# Substitutions in a minibinder against a Collinsella zinc ribbon protein

The target is a C4-type zinc ribbon domain-containing protein from Collinsella.

Target sequence: MAFLSGRGDSMTPAAILMKMQELDLALDRDEQTLRELPALKELARKRAAYQKLKSEEARLLGVRKDLEAEIEDLVAEQKATEDEVTITQEDAQRLKDYREVQALEVELSDLAKKLDKIAFSLNDKRRALAEARERETKVSQYTQKFEESLIAEAQATKEAATEVQERVASARREREACAANIDEGLLQRYTASVRAHHGIGVEVLHGDTPSVCRMKLTEASLDDLVREGDIATCPYCGRLLLREEPERA

Starting binder: SLKEQYRHARRNYSPEERREQALRYLAAPDEDMDEEEALGQIAFFLDLLIASSDDEDPELAEVWLDIYD

In silico complex, binder last:
């Protein structure tokens, strides 16, 4: 009894068509409201900014890793050169020929110059690494705050949309139930009429005048509609024409 | 499809994993998408991110996905 009156526990085909049209119009409005939510478009713009932040974060990671590898290589070269100095010094202690000792002292001088160049490069790279780490930390902290802002805005957008989403889900369920309870041929007529008439494909006859197109019917046309039954086709506009106002559910 | 991805994530990931996957998807570069496709993906990841709660009705999330899928 909650939805229907008159014939007990089912709706007439005419009442179902009117209900389906009400649901389809409500769905069109509510779905458009969801598409046009300002908060969703703002979230899309914030996504673009977030993508740039994540790309910068990845770039800075690469810069840091490259500097770490360069420093590791320089430290290894420094150690190898220091070992070479030690070996050369020991060889110089064993030798007694003046020319051989002098040649090794020249070699030690060259190794010392190499160590100075390595030390300069290490100092330069370690300074660059410290700067890269500082920037990486700052960008990562800002990115994390931006993520928190995105999540908070997404939650606010969902809260703003929830009532509309619930209406859409409910209307879709009701619409499916309506479609399951009418003849498939009639459903196809309804669908075609709605498409042909921009969403308003059903009208009701009030006296001699259809409710939507409002073209007064002749007596001959009214007589012809009686032969078509309770659900006819309007001779002027082609909409489904209900001969009597259906009971509301 | 976005609905299949959503259902898979809902069944197989913890709330923390779903949040991380949503953020990773948001960070990924767009392919050549028009504005409607981009909004559809935002709607998908809005629902995925917020559905970190297991009590969320998946029918409501799918309203968004149907609009843009």
């Amino acid at each position: 009894m909650a939805f229907l009156s008159g014939r007990g526990d089912s709706m007439t085909p005419a009442a179902i068509l009117m209900k389906m049209q009400e649901l389809d119009l409500a769905l069109d409005r509510d779905e458009q409201t969801l598409r046009e939510l300002p908060a969703l478009k703002e979230l899309a713009r914030k996504r673009a900014a977030y993508q740039k932040l994540k790309s910068e974060e990845a770039r800075l990671l690469g810069v840091r890793k490259d500097l770490e590898a360069e420093i590791e290589d320089l430290v290894a070269e420094q150690k190898a050169t220091e070992d070479e100095v030690t070996i050369t010094q020991e060889d110089a202690q064993r030798l007694k020929d003046y020319r051989e000792v002098q040649a090794l002292e020249v070699e030690l001088s060259d190794l010392a110059k190499k160590l100075d160049k390595i030390a300069f490069s290490l100092n330069d790279k370690r300074r660059a690494l410290a700067e890269a780490r500082e920037r990486e930390t700052k960008v990562s902290q800002y990115t994390q705050k931006f993520e928190e802002s995105l999540i908070a805005e997404a939650q606010a957008t969902k809260e703003a949309a929830t009532e509309v989403q619930e209406r859409v889900a409910s209307a879709r369920r009701e619409r499916e139930a309506c479609a399951a309870n009418i003849d498939e041929g009639l459903l196809q007529r309804y669908t075609a009429s709605v498409r042909a008439h921009h969403g308003i494909g059903v009208e009701v006859l009030h006296g001699d005048t259809p409710s939507v197109c409002r073209m007064k019917l002749t007596e001959a046309s009214l007589d012809d509609l009686v032969r078509e039954g309770d659900i006819a086709t309007c001779p002027y506009c082609g909409r489904l024409l209900l001969r009597e106002e259906p009971e509301r559910a | 499809s976005l609905k299949e991805q959503y259902r898979h994530a809902r069944r197989n990931y913890s709330p923390e994993e779903r949040r991380e996957q949503a953020l990773r998807y948001l960070a990924a570069p767009d392919e050549d998408m028009d504005e409607e496709e981009a909004l559809g993906q935002i709607a998908f990841f809005l629902d995925l991110l917020i559905a970190s709660s297991d009590d969320e009705d998946p029918e409501l999330a799918e309203v968004w996905l149907d609009i843009y899928d």

All structures and binding effects here are computed, not measured.

## 1. Leu46Ile

Q: Would the Leu46Ile mutant be predicted to bind better or worse than its parent, the best design so far?

A: Better. In binder helix 3, Leu46 rests against target Leu43 and Ala154. Isoleucine keeps these and also reaches Thr157 and Lys158, so its branching probably fits this surface more closely. This mutant becomes the parent.

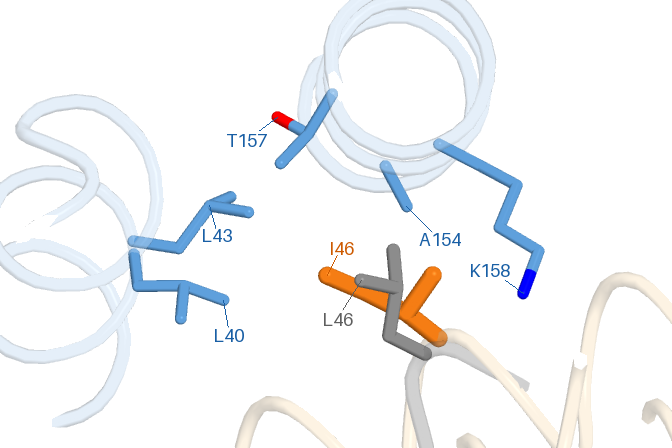
Leu46Ile near target Leu43, Ala154, Thr157 and Lys158, with the old side chain gray, the new one orange and target residues blue. Only one of the repeated predictions is pictured each time, with dashes for its possible hydrogen bonds; only those that persist from model to model count as bonds in the text.

## 2. Ile67Glu and Tyr68Phe

Q: Do Ile67Glu and Tyr68Phe, in helix 4, weaken predicted binding?

A: No, it is about equivalent, and the parent stays. Glu67 gives up isoleucine's packing on target Leu34 and forms salt bridges with Arg35 and Arg172, but sits near the like-charged Glu31. Phe68 settles against target Arg35 and Leu40, which tyrosine only grazes. Gains and losses may cancel.

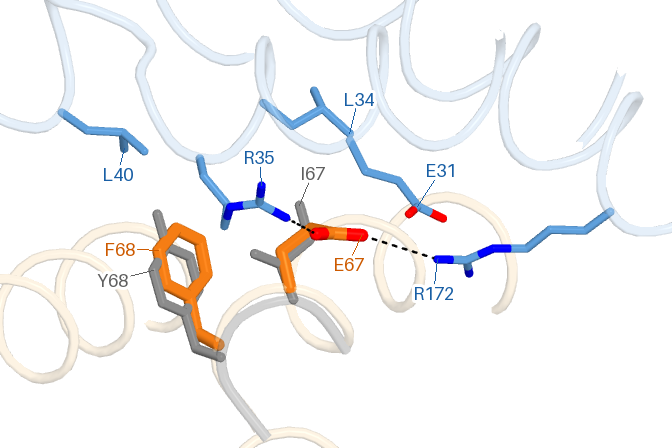
Ile67Glu and Tyr68Phe with target Glu31, Leu34, Arg35, Leu40 and Arg172.

## 3. Ile50Tyr

Q: Would one expect Ile50Tyr to bind less well than the parent?

A: No, comparable binding is expected. Both side chains lie against target Gln155 and Lys158 from helix 3. The ring finds no new partner, and the parent is unchanged.

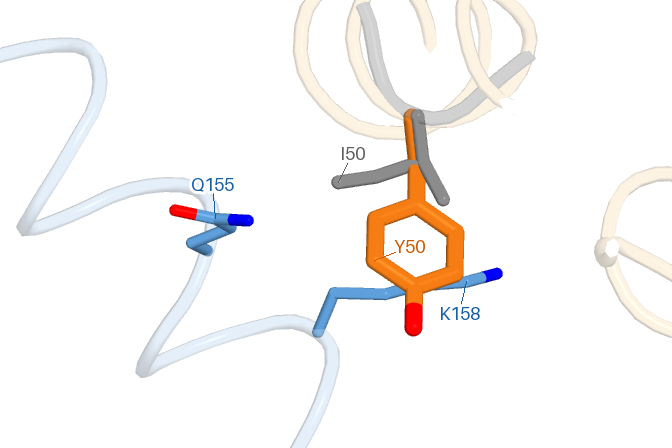
Ile50Tyr beside target Gln155 and Lys158.

## 4. Leu49Tyr and Trp64Phe

Q: With Leu49Tyr and Trp64Phe, is predicted binding weaker or stronger?

A: Far weaker. In the parent, Leu49 in helix 3 meets target Ile151, while Trp64 in helix 4 spans Leu34, Leu37, Thr157, Lys158 and Ala161. The mutant cannot be placed reliably. Tyrosine may crowd its site, or phenylalanine may underfill tryptophan's.

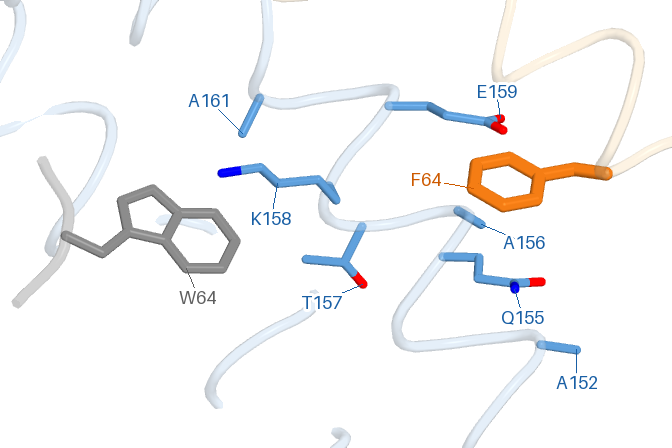
Trp64Phe, overlaid on the parent's pose, near target Thr157, Lys158 and Ala161.

## 5. Leu23His and Ala43Gly

Q: Is predicted binding preserved with Leu23His and Ala43Gly?

A: No, it is greatly reduced, and the binding position is uncertain. The parent's Leu23, in helix 2, leans on target Glu147; its Ala43 only brushes target Leu40. Histidine is more polar than leucine, and glycine could loosen helix 3. Either might be responsible.

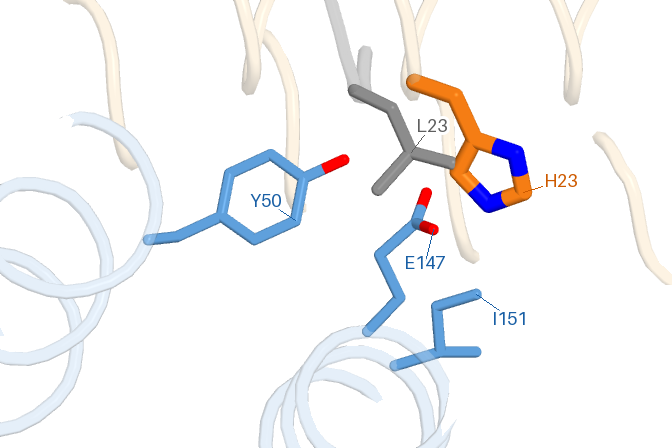
Leu23His with target Tyr50, Glu147 and Ile151.

## 6. Leu60Glu and Ile67Ser

Q: Should Leu60Glu with Ile67Ser bind better or worse in the model?

A: Much worse. Leu60 packs against target Gln165 and Glu166, and Ile67 against Glu31, Leu34 and Arg35. Their polar replacements hardly reach the target, which plausibly loosens helix 4's grip. Their separate costs are unknown.

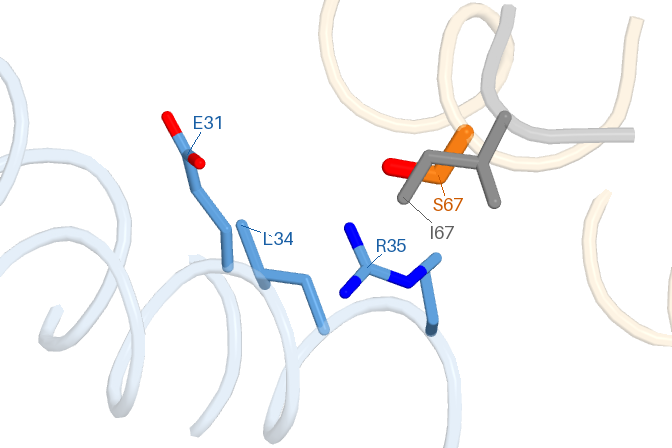
Ile67Ser near target Glu31, Leu34 and Arg35.

## 7. Arg19Asn

Q: Does Arg19Asn make this a weaker binder by prediction?

A: Yes, weaker. Arg19, in helix 2, only skims target Ile151, and asparagine makes no lasting contact. So small a change explains little, though binder Trp64 also loses target Leu34.

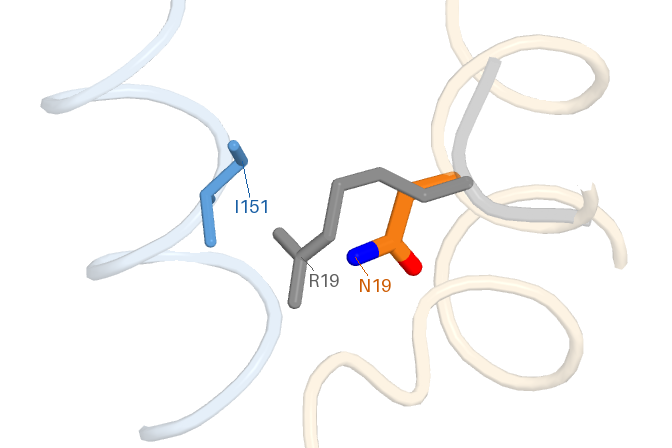
Arg19Asn beside target Ile151.

## 8. Gln41Phe

Q: Would one anticipate poorer binding from Gln41Phe?

A: Yes, weaker binding is predicted. Gln41, in helix 3, hydrogen-bonds to target Arg47. Phenylalanine can only lie against that arginine, suggesting that a polar partner suits it better here.

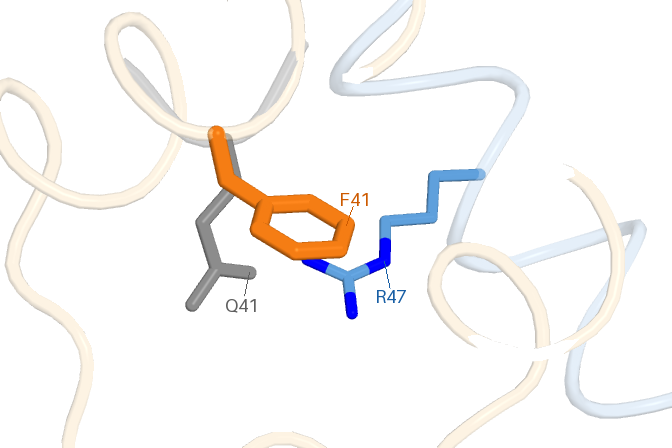
Gln41Phe beside target Arg47.

## 9. Ile46Val and Val63Ala

Q: Is the mutant with Ile46Val and Val63Ala expected to bind more weakly or more strongly?

A: More weakly, most likely. Val46 keeps target Ala154 and Lys158 but loses Leu43 and Thr157. In helix 4, Ala63 gives up valine's packing on target Gln165 and Val168. Both substitutions remove nonpolar surface, and either could account for the decline.

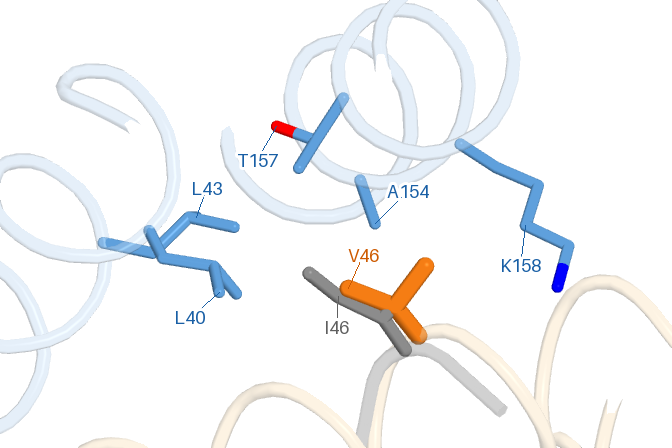
Ile46Val among target Leu43, Ala154, Thr157 and Lys158.

## 10. Leu26Arg and Leu60Glu

Q: Does predicted binding hold up with Leu26Arg and Leu60Glu?

A: No, it falls sharply, with no dependable pose. In the parent's helix 2, Leu26 packs against target Arg47 and Tyr50, and its backbone hydrogen-bonds to Arg47 and Gln51. Arginine here could repel Arg47, while Glu60 could repel target Glu166. Neither is tested alone.

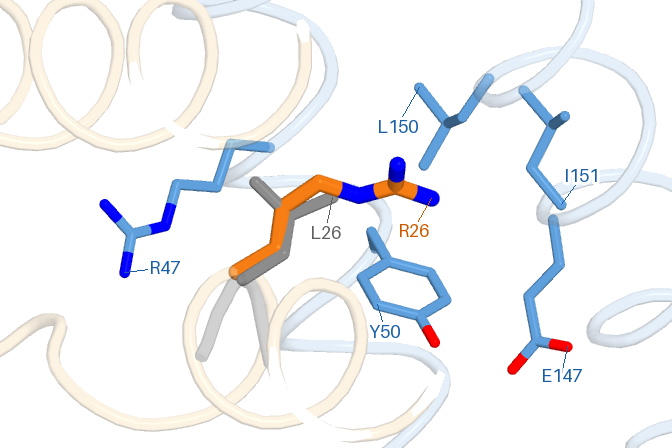
Leu26Arg, overlaid on the parent's pose, near target Arg47 and Tyr50.

## 11. Ala61Thr

Q: Would Ala61Thr be modelled as a better or worse binder than the parent?

A: Far worse. Ala61 scarcely meets target Lys158, and threonine has no stable contact. Elsewhere, binder Leu39, Ile42 and Val63 each lose some packing on the target. The cause may be indirect: threonine is bulkier and less favorable in a helix, so it could disturb helix 4.

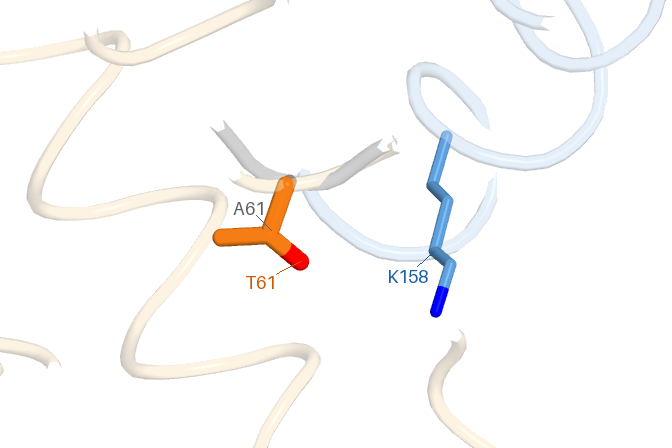
Ala61Thr near target Lys158.

## 12. Leu26Gln and Asp47Trp

Q: Do Leu26Gln and Asp47Trp lower the predicted affinity?

A: Yes, greatly, and no trustworthy pose emerges. Glutamine puts a polar group where leucine meets target Arg47 and Tyr50. In helix 3, bulky tryptophan replaces an aspartate that pairs with target Lys158. Lost nonpolar packing or crowding could each contribute.

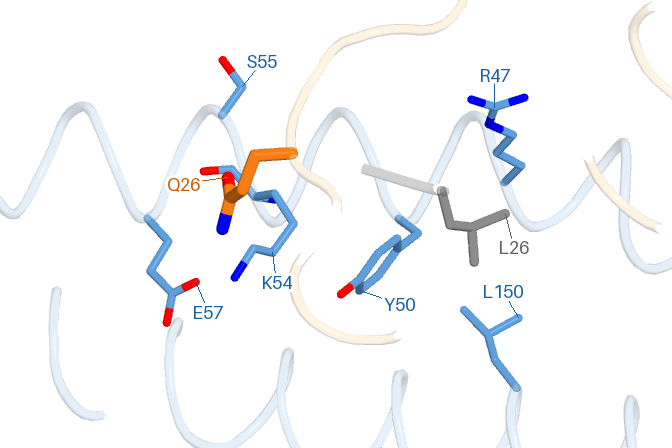
Leu26Gln, overlaid on the parent's pose, near target Arg47, Tyr50 and Lys54.

## 13. Asp30Ser and Ile67Leu

Q: Would one expect Asp30Ser with Ile67Leu to bind less well?

A: No, better binding is expected. In the loop after helix 2, Ser30 hydrogen-bonds to target Gln51, which aspartate barely reaches. Leu67 retains packing on target Glu31, Leu34 and Arg35, though the backbone hydrogen bond to Arg35 drops out here. Neither substitution can be credited alone, and both pass into the new parent.

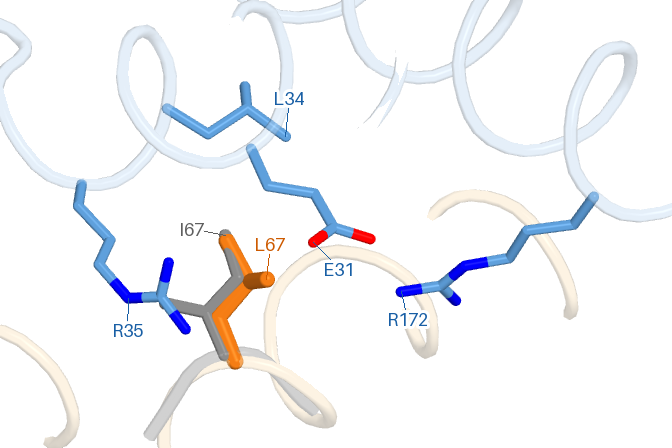
Ile67Leu with target Glu31, Leu34, Arg35 and Arg172.

## 14. Glu35Asn and Ala61Gly

Q: Do Glu35Asn and Ala61Gly point to weaker or stronger predicted binding?

A: Much weaker, and the mutant's placement is unreliable. Asparagine lacks the charge with which Glu35, in helix 3, pairs with target Lys41. Glycine at 61 may also destabilize helix 4, so the cause is ambiguous.

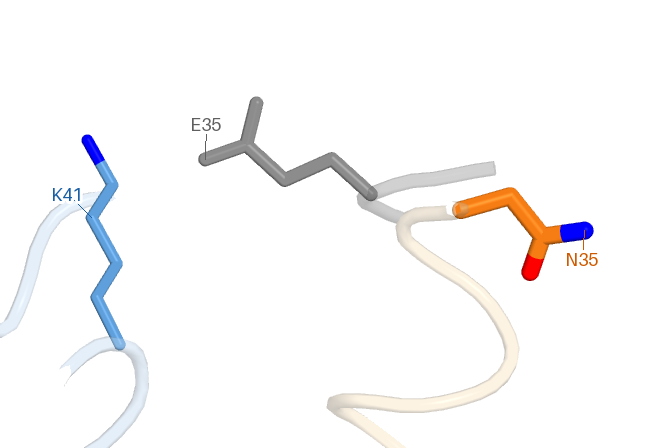
Glu35Asn near target Lys41.

## 15. Glu35Ala

Q: Is modelled binding preserved with Glu35Ala alone?

A: No, it is greatly reduced. The salt bridge to target Lys41 disappears, and alanine finds no steady partner. Since alanine favors helices, the missing charge pair is the likely cause, which also fits the Glu35Asn result.

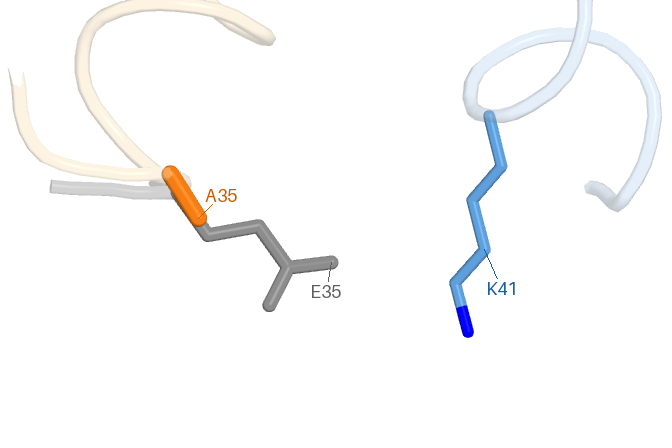
Glu35Ala near target Lys41.

## 16. Ile46Gln

Q: Is Ile46Gln predicted to bind better or worse than the parent?

A: Far worse. Glutamine still lies against target Ala154, Thr157 and Lys158, and even hydrogen-bonds to the Ala154 backbone, but it loses Leu43. That bond probably cannot repay the cost of burying an amide in a nonpolar site.

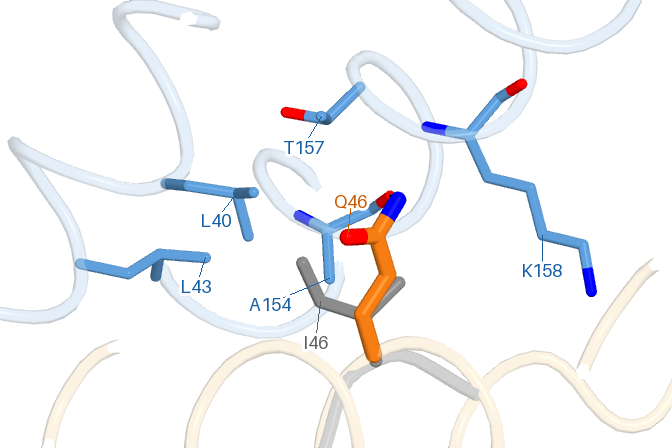
Ile46Gln among target Leu43, Ala154, Thr157 and Lys158.

## 17. Ile42Val

Q: Does Ile42Val weaken computed binding?

A: Yes, it does. From helix 3, Ile42 covers target Leu40, Leu43, Ala44 and Arg47. Valine, one carbon smaller, no longer reaches Arg47 and probably fills the site less well.

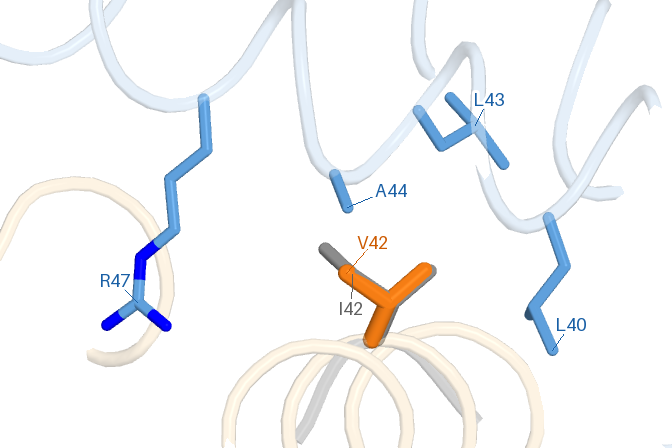
Ile42Val with target Leu40, Leu43, Ala44 and Arg47.

## 18. Asp47Asn

Q: Would one anticipate weaker binding with Asp47Asn?

A: No, stronger binding is predicted. Asparagine gives up the salt bridge to target Lys158 and only brushes that residue and Gln165. Meanwhile, binder Leu23 gains packing on target Ile151, binder Glu36 pairs with target Arg35, and the Leu60 backbone hydrogen-bonds to target Gln165. The binder may seat better overall, though the local contacts do not show why. The substitution is kept.

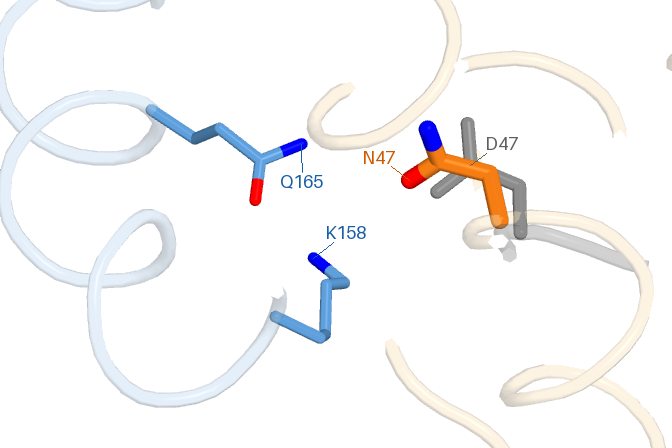
Asp47Asn near target Lys158 and Gln165.

## What the predictions favor

The best design carries Asp30Ser, Leu46Ile, Asp47Asn and Ile67Leu. It is predicted to bind far better than the starting binder, with a confidently modelled interface.

Final binder: SLKEQYRHARRNYSPEERREQALRYLAAPSEDMDEEEALGQIAFFINLLIASSDDEDPELAEVWLDLYD

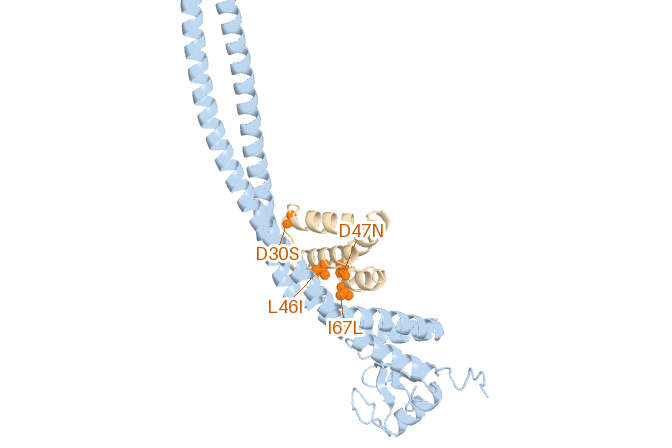
The final complex, with the target pale blue, the binder pale orange and side chains that differ from the start as orange spheres.

The predictions favor well-fitted nonpolar side chains on binder helix 3: isoleucine at 42 against target Leu40, Leu43 and Ala44, and isoleucine at 46 against Leu43, Ala154, Thr157 and Lys158. Binder Leu23, Leu26, Leu49, Leu60, Val63 and Trp64 extend the packing, though their importance is inferred from contacts and paired substitutions. Position 50 accepts isoleucine or tyrosine, and 67 accepts leucine or isoleucine, or glutamate alongside Phe68.

Among polar positions, the predictions favor glutamate at 35 for target Lys41, glutamine at 41 for target Arg47, and asparagine over aspartate at 47. Serine at 30 may help through target Gln51. Salt bridges thus need judging individually, since Glu35's appears important and Asp47's dispensable.

Avoid shrinking Ile42, making position 46 polar or removing the charge at 35. Keep binder Arg19 and Ala61 as well: both are marginal at the interface, yet replacing either lowers predicted binding.